We start with a 94-residue minibinder that lays its first and third helices across a sheet on its target, with the third also reaching a neighboring target helix. That target is a bacterial addiction module toxin of the HicA family.

Here is the target sequence: MPRLPVINHKKLEKVLKNLGFEEIRQKGSHAFFKRFSDGKTTVVPKHNGDLGKGLLRKILNEIDLSIGELEKRLRK

And here is the starting design: MAKKKKKKLSEAELYKEKKKEYSEILDMIEKEVDKIKKEKKGSLSKKEIDALIYDLKKKLVKEFMKKYPNVSKDEIEKFFKQMLKILLYIILNQ

Folding the sequences together gives this model.
């Protein structure tokens, strides 16, 4: 079972943008992302610190992204 | 003045207009979720979160369509539901 990486919101947001997600709104405590090609949508809290593991797993599930693919995108 | 009638929107500009509609929806959702966060005393069950999603979606779609009667109800409902689900599970379970 691959281990979920420990990352902050900035790193996850970069991965989402590389996957074609666009940030819908520019302000607030949460970043909202939508990929218009297939309609997938997710939200990323902008709190300081690392994302909670349960939250990150839920976000990956919402966008259908494997842990392996996440790690691959993070290495760049 | 006379120049405003010949506004031809590029693909990027149409995208930005759609994003502004979604941004207003998100503002409505966060306002309601903030009220719930202030009023709750502990975590909410899945059943309670599902009921909130249903009730808030119905309320907020109705309010949004009063202001924007020509939007696709199906599109707006899907977006409200998707964002309410994610935001309620993310914010209220932290």
């Amino acid at each position: 079972m691959p281990r979920l990486p420990v990352i902050n919101h900035k790193k996850l947001e970069k991965v989402l943008k590389n996957l074609g997600f666009e940030e819908i709104r520019q302000k607030g405590s949460h970043a909202f992302f939508k990929r218009f090609s297939d309609g997938k949508t997710t939200v990323v809290p902008k709190h300081n610190g690392d994302l909670g593991k349960g939250l990150l797993r839920k976000i990956l599930n919402e966008i259908d992204l494997s842990i392996g693919e996440l790690e691959k995108r993070l290495r760049k | 003045m006379a120049k405003k009638k010949k506004k031809k929107l590029s693909e990027a500009e149409l995208y930005k207009e759609k994003k502004k509609e979604y941004s207003e929806i998100l503002d409505m959702i966060e306002k309601e979720v903030d009220k719930i966060k202030k009023e709750k005393k502990g975590s909410l069950s899945k059943k309670e979160i599902d009921a909130l999603i249903y009730d808030l979606k119905k309320k907020l779609v109705k309010e949004f369509m009063k202001k924007y009667p020509n939007v696709s109800k199906d599109e707006i409902e899907k977006f409200f539901k998707q964002m309410l689900k994610i935001l309620l599970y993310i914010i209220l379970n932290q």

Every structure and outcome you will meet is computed, and none is measured.

Along the binder's first helix, Tyr15, Tyr22 and Leu26 cover a strip of target that includes Phe36, Ile24 and Phe32. The binder's Lys19 pairs with target Glu22, and its Asp27 and Glu30 with target Arg25. On the third helix, Phe79, Met83, Ile86 and Ile90 form a hydrophobic ridge running from the target's Thr41 toward its Pro45 and Leu55. We compare each mutant with the running best, which for now is this design.

## Mutant 1: Tyr15Phe, Leu26Tyr, Glu30Asp

With Tyr15Phe, Leu26Tyr and Glu30Asp in its first helix, the design is less likely to bind, by the model. The original residues touch the target's Glu22, Phe36, Ile24, Arg25 and Phe32. The mutant cannot be placed reliably on the target, so we cannot say which contacts survive or which mutation is responsible. We keep the starting design.

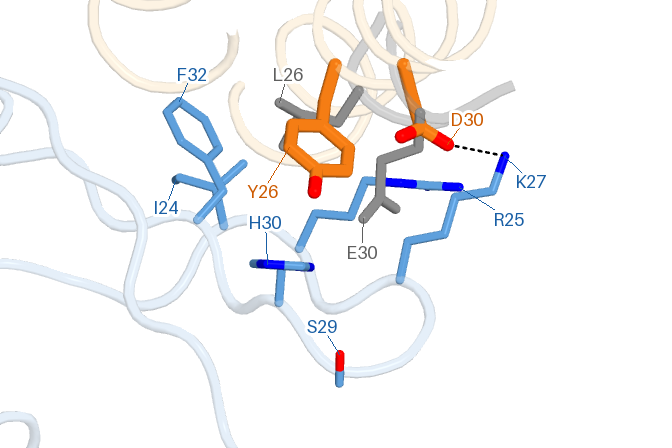
Leu26Tyr and Glu30Asp near target Ile24, Arg25 and Phe32, with old side chains in gray, new ones in orange and target residues in blue. In every panel, a dashed line is a polar contact in that particular model; some don't hold up in repeat predictions, and the text doesn't count them.

## Mutant 2: Ile86Thr

Ile86Thr, in the third helix, is predicted to be harmless. Isoleucine rests against target Thr42, Val43 and Glu62. Threonine lets go of Thr42 but hydrogen-bonds to Glu62, so perhaps a polar contact makes up for lost packing. With nothing gained overall, isoleucine stays.

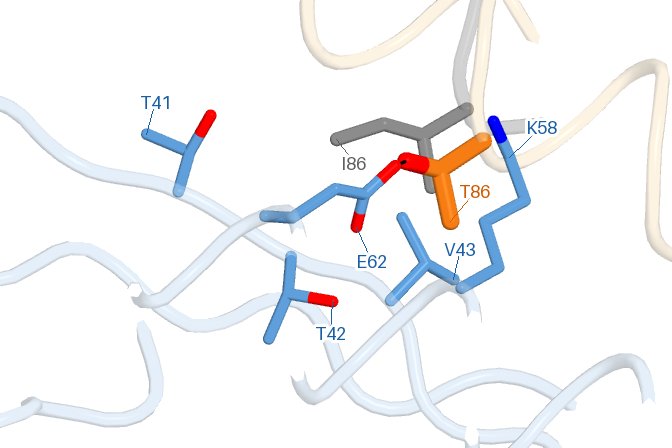
Ile86Thr beside the target's Thr42, Val43 and Glu62.

## Mutant 3: Met83Val

Met83Val, one turn earlier, brings a large predicted gain. Methionine stretches across the target's Phe32, Thr41 and Val43, whereas valine touches only Phe32. Meanwhile the binder's Gln82 settles against target Thr41, and its Tyr15 and Ser23 gain hydrogen bonds to target Glu22 and Arg25, respectively.

Why would less side chain help? A reasonable inference is that methionine is too bulky here, and a shorter residue lets both helices sit more comfortably on the sheet. We carry Val83 forward.

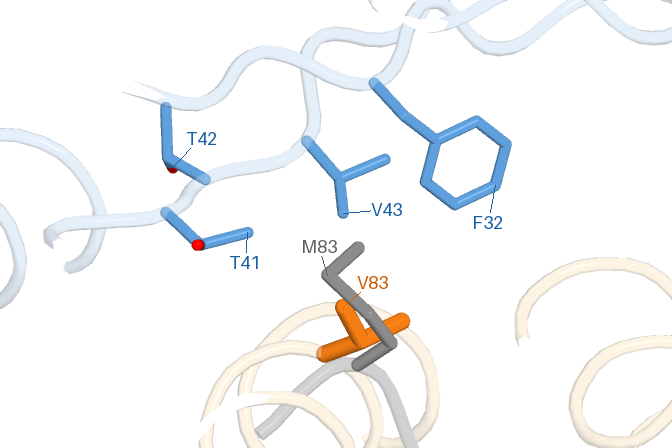
Met83Val facing target Phe32, Thr41 and Val43.

## Mutant 4: Asp27Glu, Gln82Glu

The pair Asp27Glu and Gln82Glu is disfavored by the calculation. In the first helix, Asp27 has a salt bridge to target Arg25, which the longer glutamate only grazes. In the third, Glu82 keeps the hydrogen bond to target Thr41 and adds a salt bridge to target Lys34. The hydrogen bonds just gained by binder Tyr15 and Ser23 disappear. The new charge pair apparently cannot cover these losses, though we cannot separate the mutations, and we keep neither.

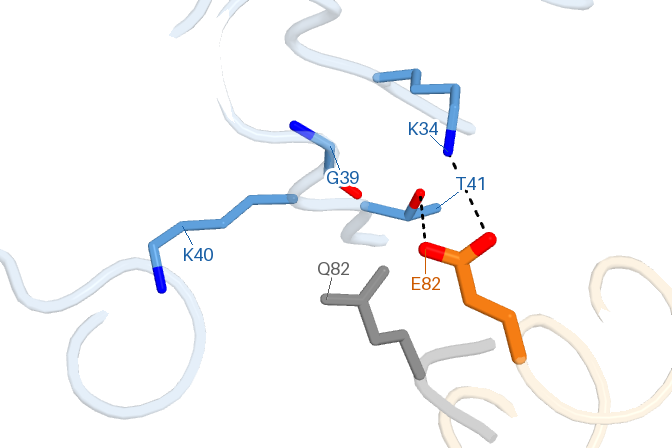
Gln82Glu with the target's Lys34 and Thr41.

## Mutant 5: Glu30Ala

Predicted affinity decreases with Glu30Ala. This first-helix glutamate pairs with target Arg25 and lies against target Phe32. Alanine does neither and touches target Lys27 instead. Although binder Asp27 picks up a salt bridge to that lysine, removing an acid beside such a basic patch seems costly. Glu30 stays.

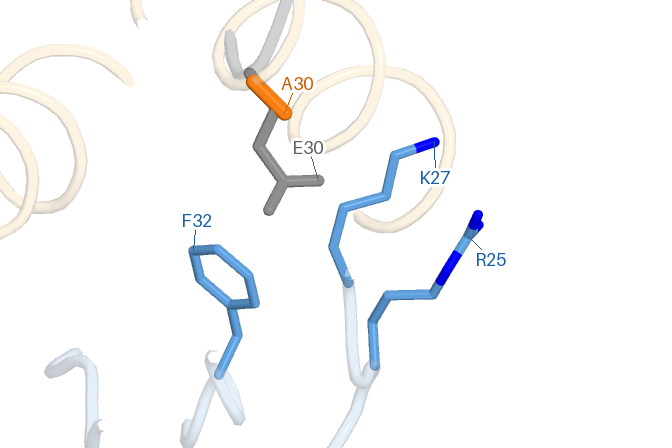
Glu30Ala near target Arg25, Lys27 and Phe32.

## Mutant 6: Ile90Val

Now take Ile90Val, near the end of the third helix: it gives a large predicted loss. Isoleucine fits among the target's His30, Val43, Pro45 and Leu55. Valine, just one carbon smaller, still reaches Pro45 and Leu55 but loses His30 and Val43. That suggests a hydrophobic hollow that needs filling, and we retain isoleucine.

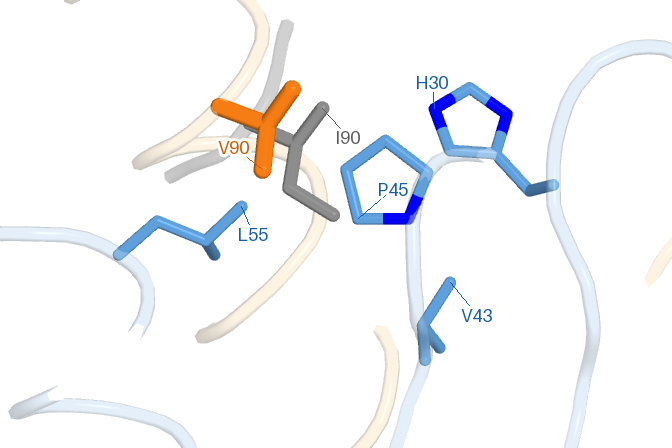
Ile90Val among the target's His30, Val43, Pro45 and Leu55.

## Mutant 7: Tyr15Val, Ser23Trp, Gln82Leu

Together, Tyr15Val, Ser23Trp and Gln82Leu are predicted to be very harmful. The old residues, spread over both contact helices, make hydrogen bonds with target Glu22, Arg25 and Thr41, respectively. All the replacements are more hydrophobic, and tryptophan is far bulkier than serine. Lost polar contacts or crowding could be at work, but without a trustworthy structure of this complex, those remain guesses. We drop all three.

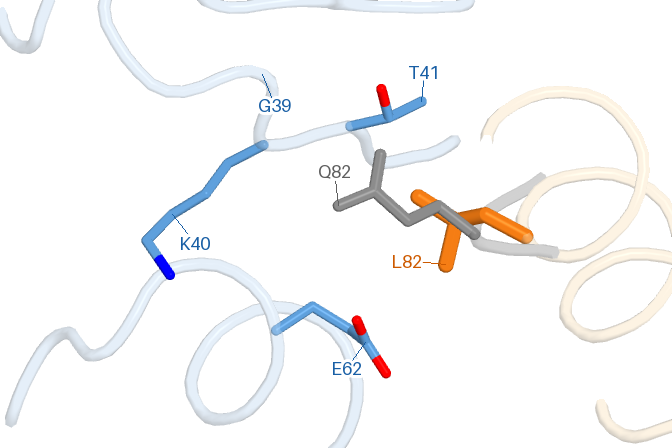
Gln82Leu near target Gly39, Thr41 and Glu62.

## Mutant 8: Ile90Glu

Ile90Glu makes the design less likely to bind, by the model. Glutamate hydrogen-bonds to target His30 but gives up isoleucine's packing against target Val43, Pro45 and Leu55. Binder Ile86 also loses touch with Lys58 and Ile59 on the target helix. A charge probably suits this greasy spot poorly, although the contacts do not settle why valine costs more. The running best is unchanged.

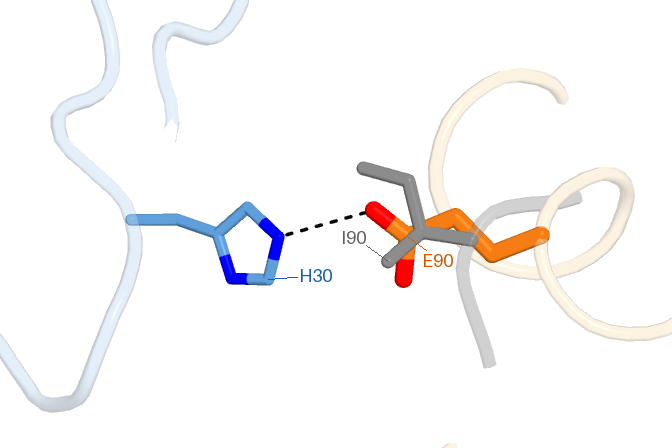
Ile90Glu beside target His30, with the old binder laid onto the new pose.

## Mutant 9: Tyr15His

Back in the first helix, Tyr15His is favored by the calculation. Like tyrosine, histidine hydrogen-bonds to target Glu22 and rests against both it and target Phe36. Elsewhere, the backbone hydrogen bond between binder Ser23 and target Arg25 goes, so the contacts do not explain the gain. The smaller polar ring may simply fit these loops better. His15 joins Val83 in the running best.

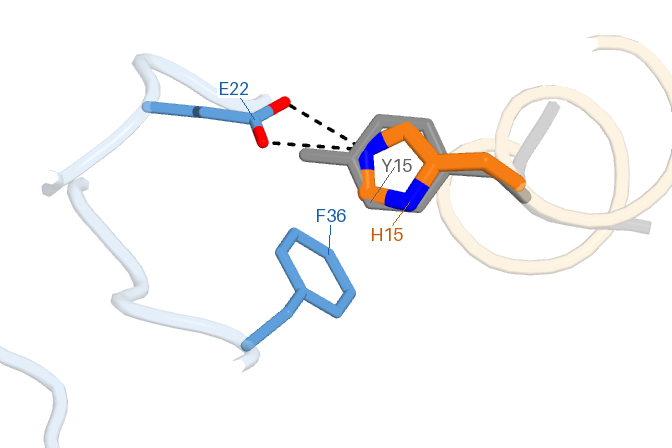
Tyr15His with the target's Glu22 and Phe36.

## Mutant 10: Ala2Lys, Lys18Glu, Leu26Ile

When Ala2Lys, Lys18Glu and Leu26Ile come together, predicted affinity increases. Position 2, in a binder loop, has no lasting contact with the target either way. In the first helix, Glu18 leans on target Phe36, which lysine hardly reached, and Ile26 covers the same target residues as leucine: Ile24, Arg25 and Phe32. Binder Lys19 now meets target Ile24 as binder Phe79 leaves it, and binder Gln82 gains a hydrogen bond to the backbone of target Gly39. No single mutation can take the credit, and all three go forward.

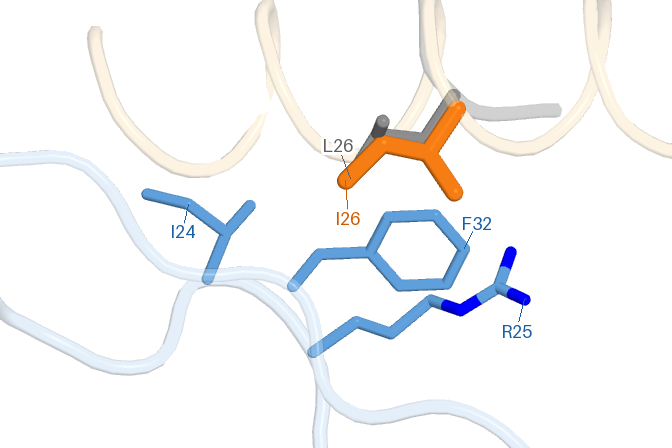
Leu26Ile against target Ile24, Arg25 and Phe32.

## Mutant 11: Tyr22Ile

The calculation strongly disfavors Tyr22Ile. This first-helix tyrosine lies against target Lys34 and Phe36, and isoleucine keeps both and even adds target Ile24. The losses turn up on the third helix: binder Phe79 leaves target Lys34, and binder Lys78 and Gln82 lose hydrogen bonds to the target backbone at Asp38 and Gly39. Tyrosine may therefore help position that target loop against the binder. We keep it.

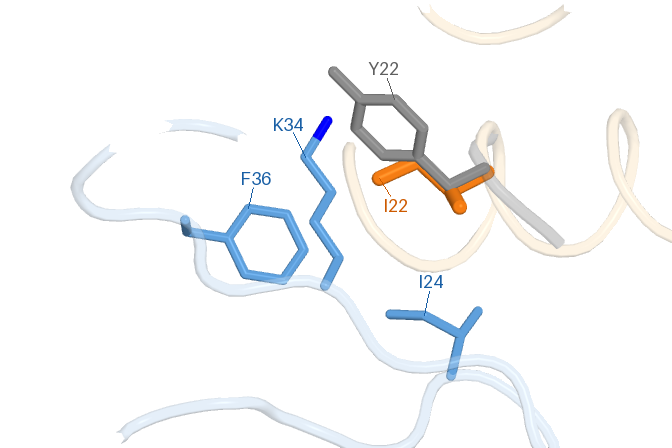
Tyr22Ile beside the target's Ile24, Lys34 and Phe36.

## Mutant 12: Lys85Tyr, Tyr89Gln

Lys85Tyr with Tyr89Gln leaves predicted affinity about where it was. Both sit on the third helix, facing the target's helix. Tyr85 gives up a salt bridge to target Glu62, but it also removes a positive charge near target Lys58 and packs there instead. Gln89 trades tyrosine's contact with target Gly54 and Leu55 for a hydrogen bond to that same lysine. These exchanges may roughly cancel, and neither is adopted.

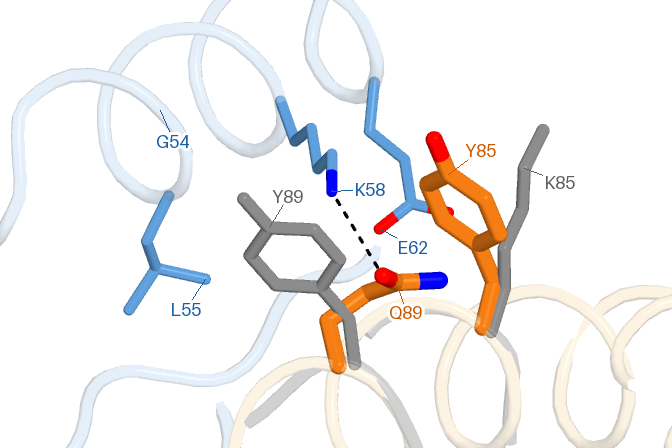
Lys85Tyr and Tyr89Gln facing target Gly54, Leu55, Lys58 and Glu62.

## Mutant 13: Gln82Thr, Val83Ser

Gln82Thr and Val83Ser, neighbors in the third helix, are predicted to be helpful as a pair. Threonine stays against target Thr41 and exchanges glutamine's hydrogen bonds to target Gly39 and Thr41 for one to target Glu62. Serine touches target Phe32, as valine did, and binder Lys19 gains a hydrogen bond to the backbone of target Glu23. This fits our idea that position 83 prefers a small residue, although either mutation could be responsible. Both enter the running best.

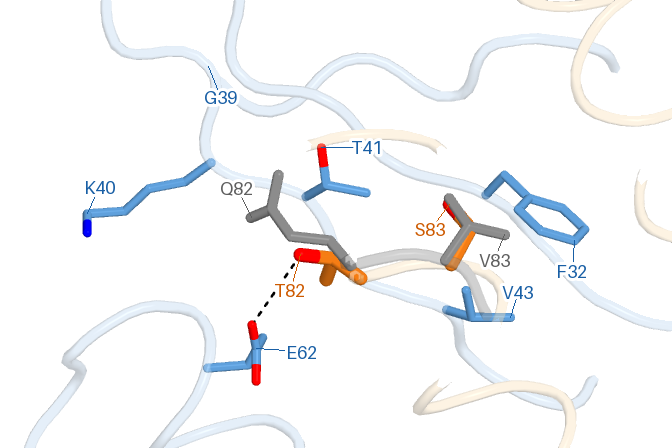
Gln82Thr and Val83Ser near the target's Phe32, Thr41 and Glu62.

## Mutant 14: His15Leu

His15Leu comes out as a predicted loss. Leucine still lies on target Phe36, but it no longer touches target Glu22, and its side chain cannot form a hydrogen bond. Tyrosine and histidine both bond to that glutamate, so this position seems to want a polar group as well as a packing surface. Histidine remains.

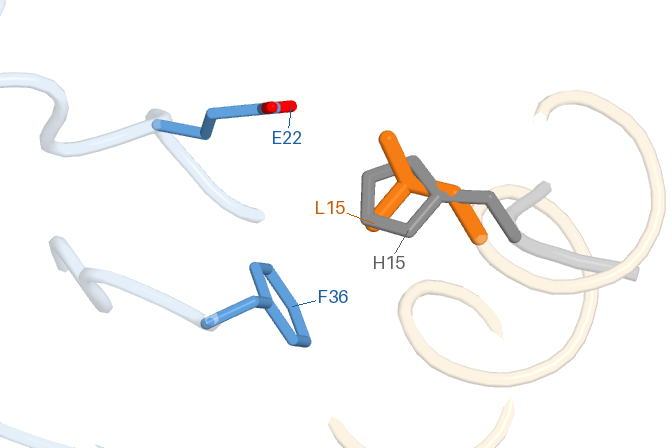
His15Leu next to target Glu22 and Phe36.

## Mutant 15: Ser23Ile, Lys78Arg

The calculation is indifferent to Ser23Ile combined with Lys78Arg. In the first helix, isoleucine packs against target Ile24 and Arg25, which serine only brushes. In the third, lysine skims target Asp38 and Gly39, while arginine finds no steady partner. Binder Lys19 loses its bond to the target backbone, perhaps offsetting the added packing. We take neither mutation.

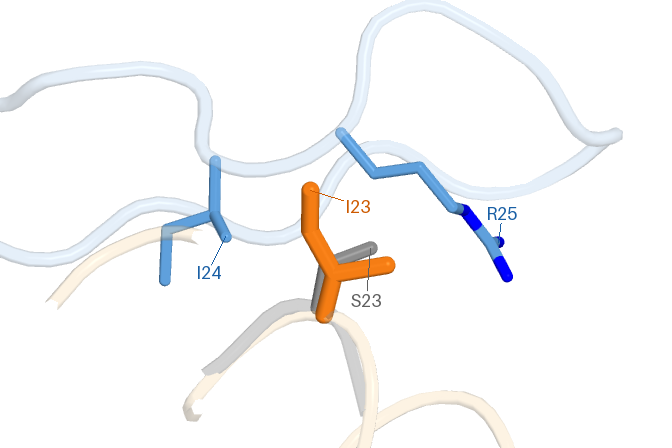
Ser23Ile beside target Ile24 and Arg25.

## Mutant 16: Ser23Ile, Asp74Lys

Ser23Ile returns with Asp74Lys, and predicted affinity hardly moves. Position 74, in the third helix, has no consistent target contact with either charge. Isoleucine again meets target Ile24 and Arg25, and binder Lys19 again loses its backbone bond. Extra packing at position 23 seems to buy little, so the running best stands.

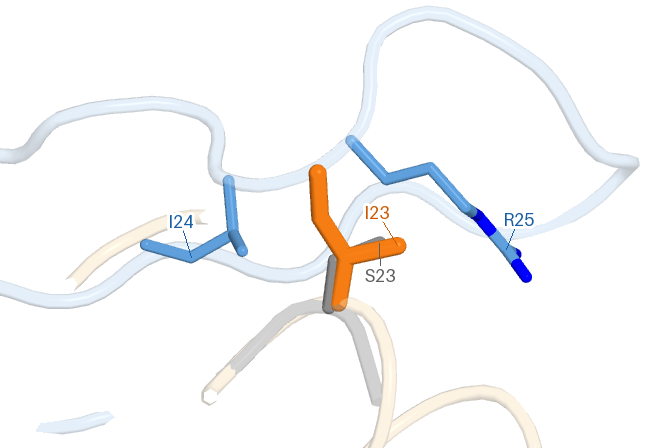
Ser23Ile in this mutant, with the target's Ile24 and Arg25.

## Mutant 17: Glu30Asp

On its own, Glu30Asp is predicted to be harmless. The shorter acid loses the salt bridge to target Arg25 and the contact with target Phe32, touching target Lys27 instead, while binder Ser23 picks up hydrogen bonds to Arg25.

Recall that alanine gives up the same contacts in an earlier design, with a predicted loss. A negative charge near this basic patch may matter more than the particular salt bridge, or the serine may compensate. We stay with glutamate.

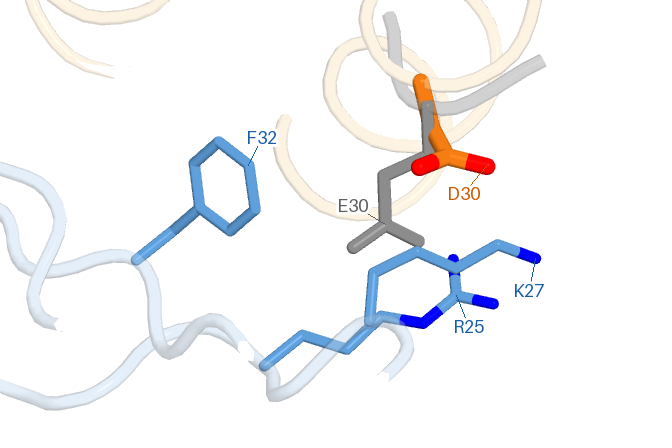
Glu30Asp near the target's Arg25, Lys27 and Phe32.

## Mutant 18: Tyr22Phe, Lys78Arg

With Tyr22Phe and Lys78Arg, the design is far less likely to bind, by the model. Phenylalanine keeps target Ile24 and Lys34 but loses target Phe36, and arginine now lies against target Gly39 and Lys40. Contacts shift along the third helix, where Phe79 again leaves target Lys34.

Since Lys78Arg was tolerated alongside Ser23Ile, and Tyr22Ile was also strongly disfavored, suspicion falls on the missing tyrosine hydroxyl, though this pair does not isolate it. Both mutations are set aside.

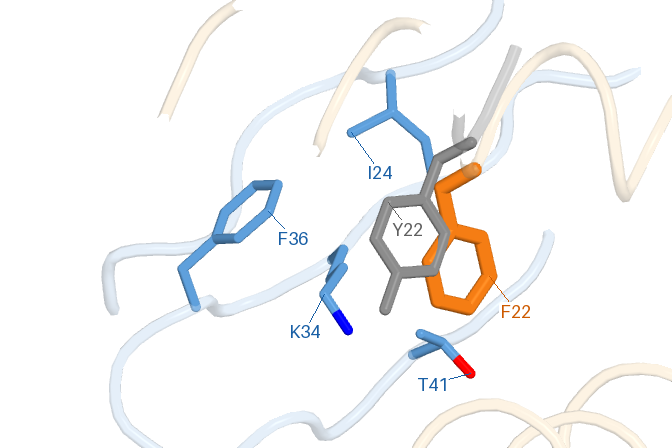
Tyr22Phe with target Ile24, Lys34, Phe36 and Thr41.

## Mutant 19: Phe79Tyr

Predicted affinity decreases sharply with Phe79Tyr. The third-helix ring still rests on target Lys34 and Thr41, and it adds a hydrogen bond to Lys34 and a contact with target Gly39. Binder Lys19 loses its backbone bond, but that happens in harmless mutants too, so the contacts do not explain the drop. The hydroxyl may be crowded, or costly to pull out of water. We keep phenylalanine.

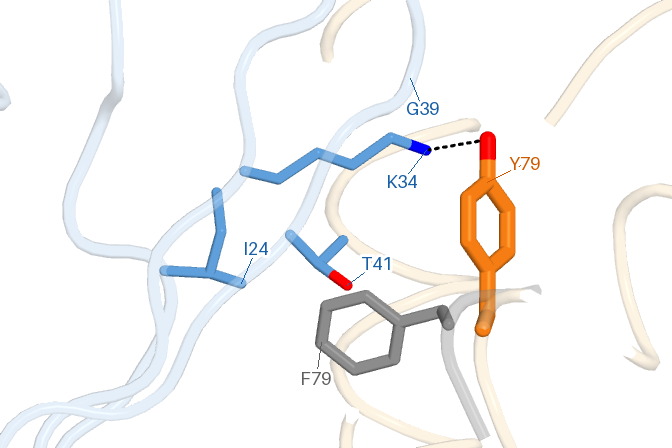
Phe79Tyr among the target's Ile24, Lys34, Gly39 and Thr41.

## What this target wants

The best design overall is mutant 13, which is far more likely to bind than the start, by the model, and has a confidently predicted interface. It carries Ala2Lys, Tyr15His, Lys18Glu, Leu26Ile, Gln82Thr and Met83Ser, the last by way of valine.

Here is its sequence: MKKKKKKKLSEAELHKEEKKEYSEIIDMIEKEVDKIKKEKKGSLSKKEIDALIYDLKKKLVKEFMKKYPNVSKDEIEKFFKTSLKILLYIILNQ

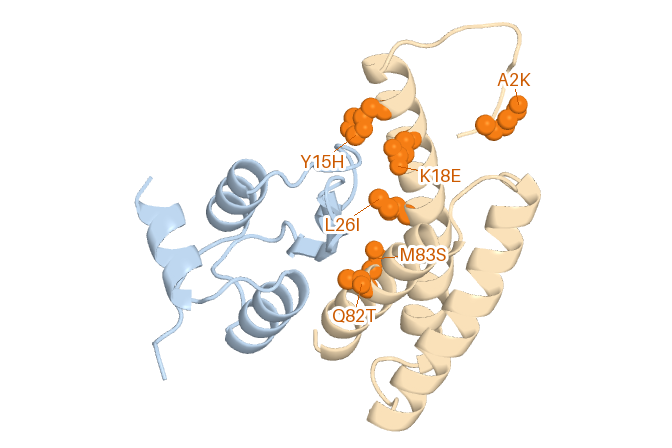
The whole final complex, with the target in pale blue, the binder in pale orange and side chains that differ from the start as orange spheres.

So what should you take away? On the binder's first helix, the predictions favor histidine at 15, bonding to target Glu22 while resting on target Phe36, and specifically tyrosine at 22, over target Ile24, Lys34 and Phe36. The favored design also has a hydrophobic residue at 26 against target Phe32, and complementary charges: Lys19 for target Glu22, and acids at 27 and 30 near target Arg25.

On the third helix, they favor phenylalanine at 79, a small residue at 83, and isoleucine at 90 to fill the space by target His30, Pro45 and Leu55. Serine at 83 does well in company with Thr82, which bonds to target Glu62. Binder positions 23, 85, 86 and 89 look more forgiving, at least in the combinations tried.

The predictions argue against replacing the binder's Tyr22, adding a hydroxyl at 79, keeping a long methionine at 83, shortening or charging Ile90, and putting leucine at 15 or alanine at 30. On this surface, they appear to reward side chains of a well-matched size and shape more reliably than an extra hydrogen bond or salt bridge.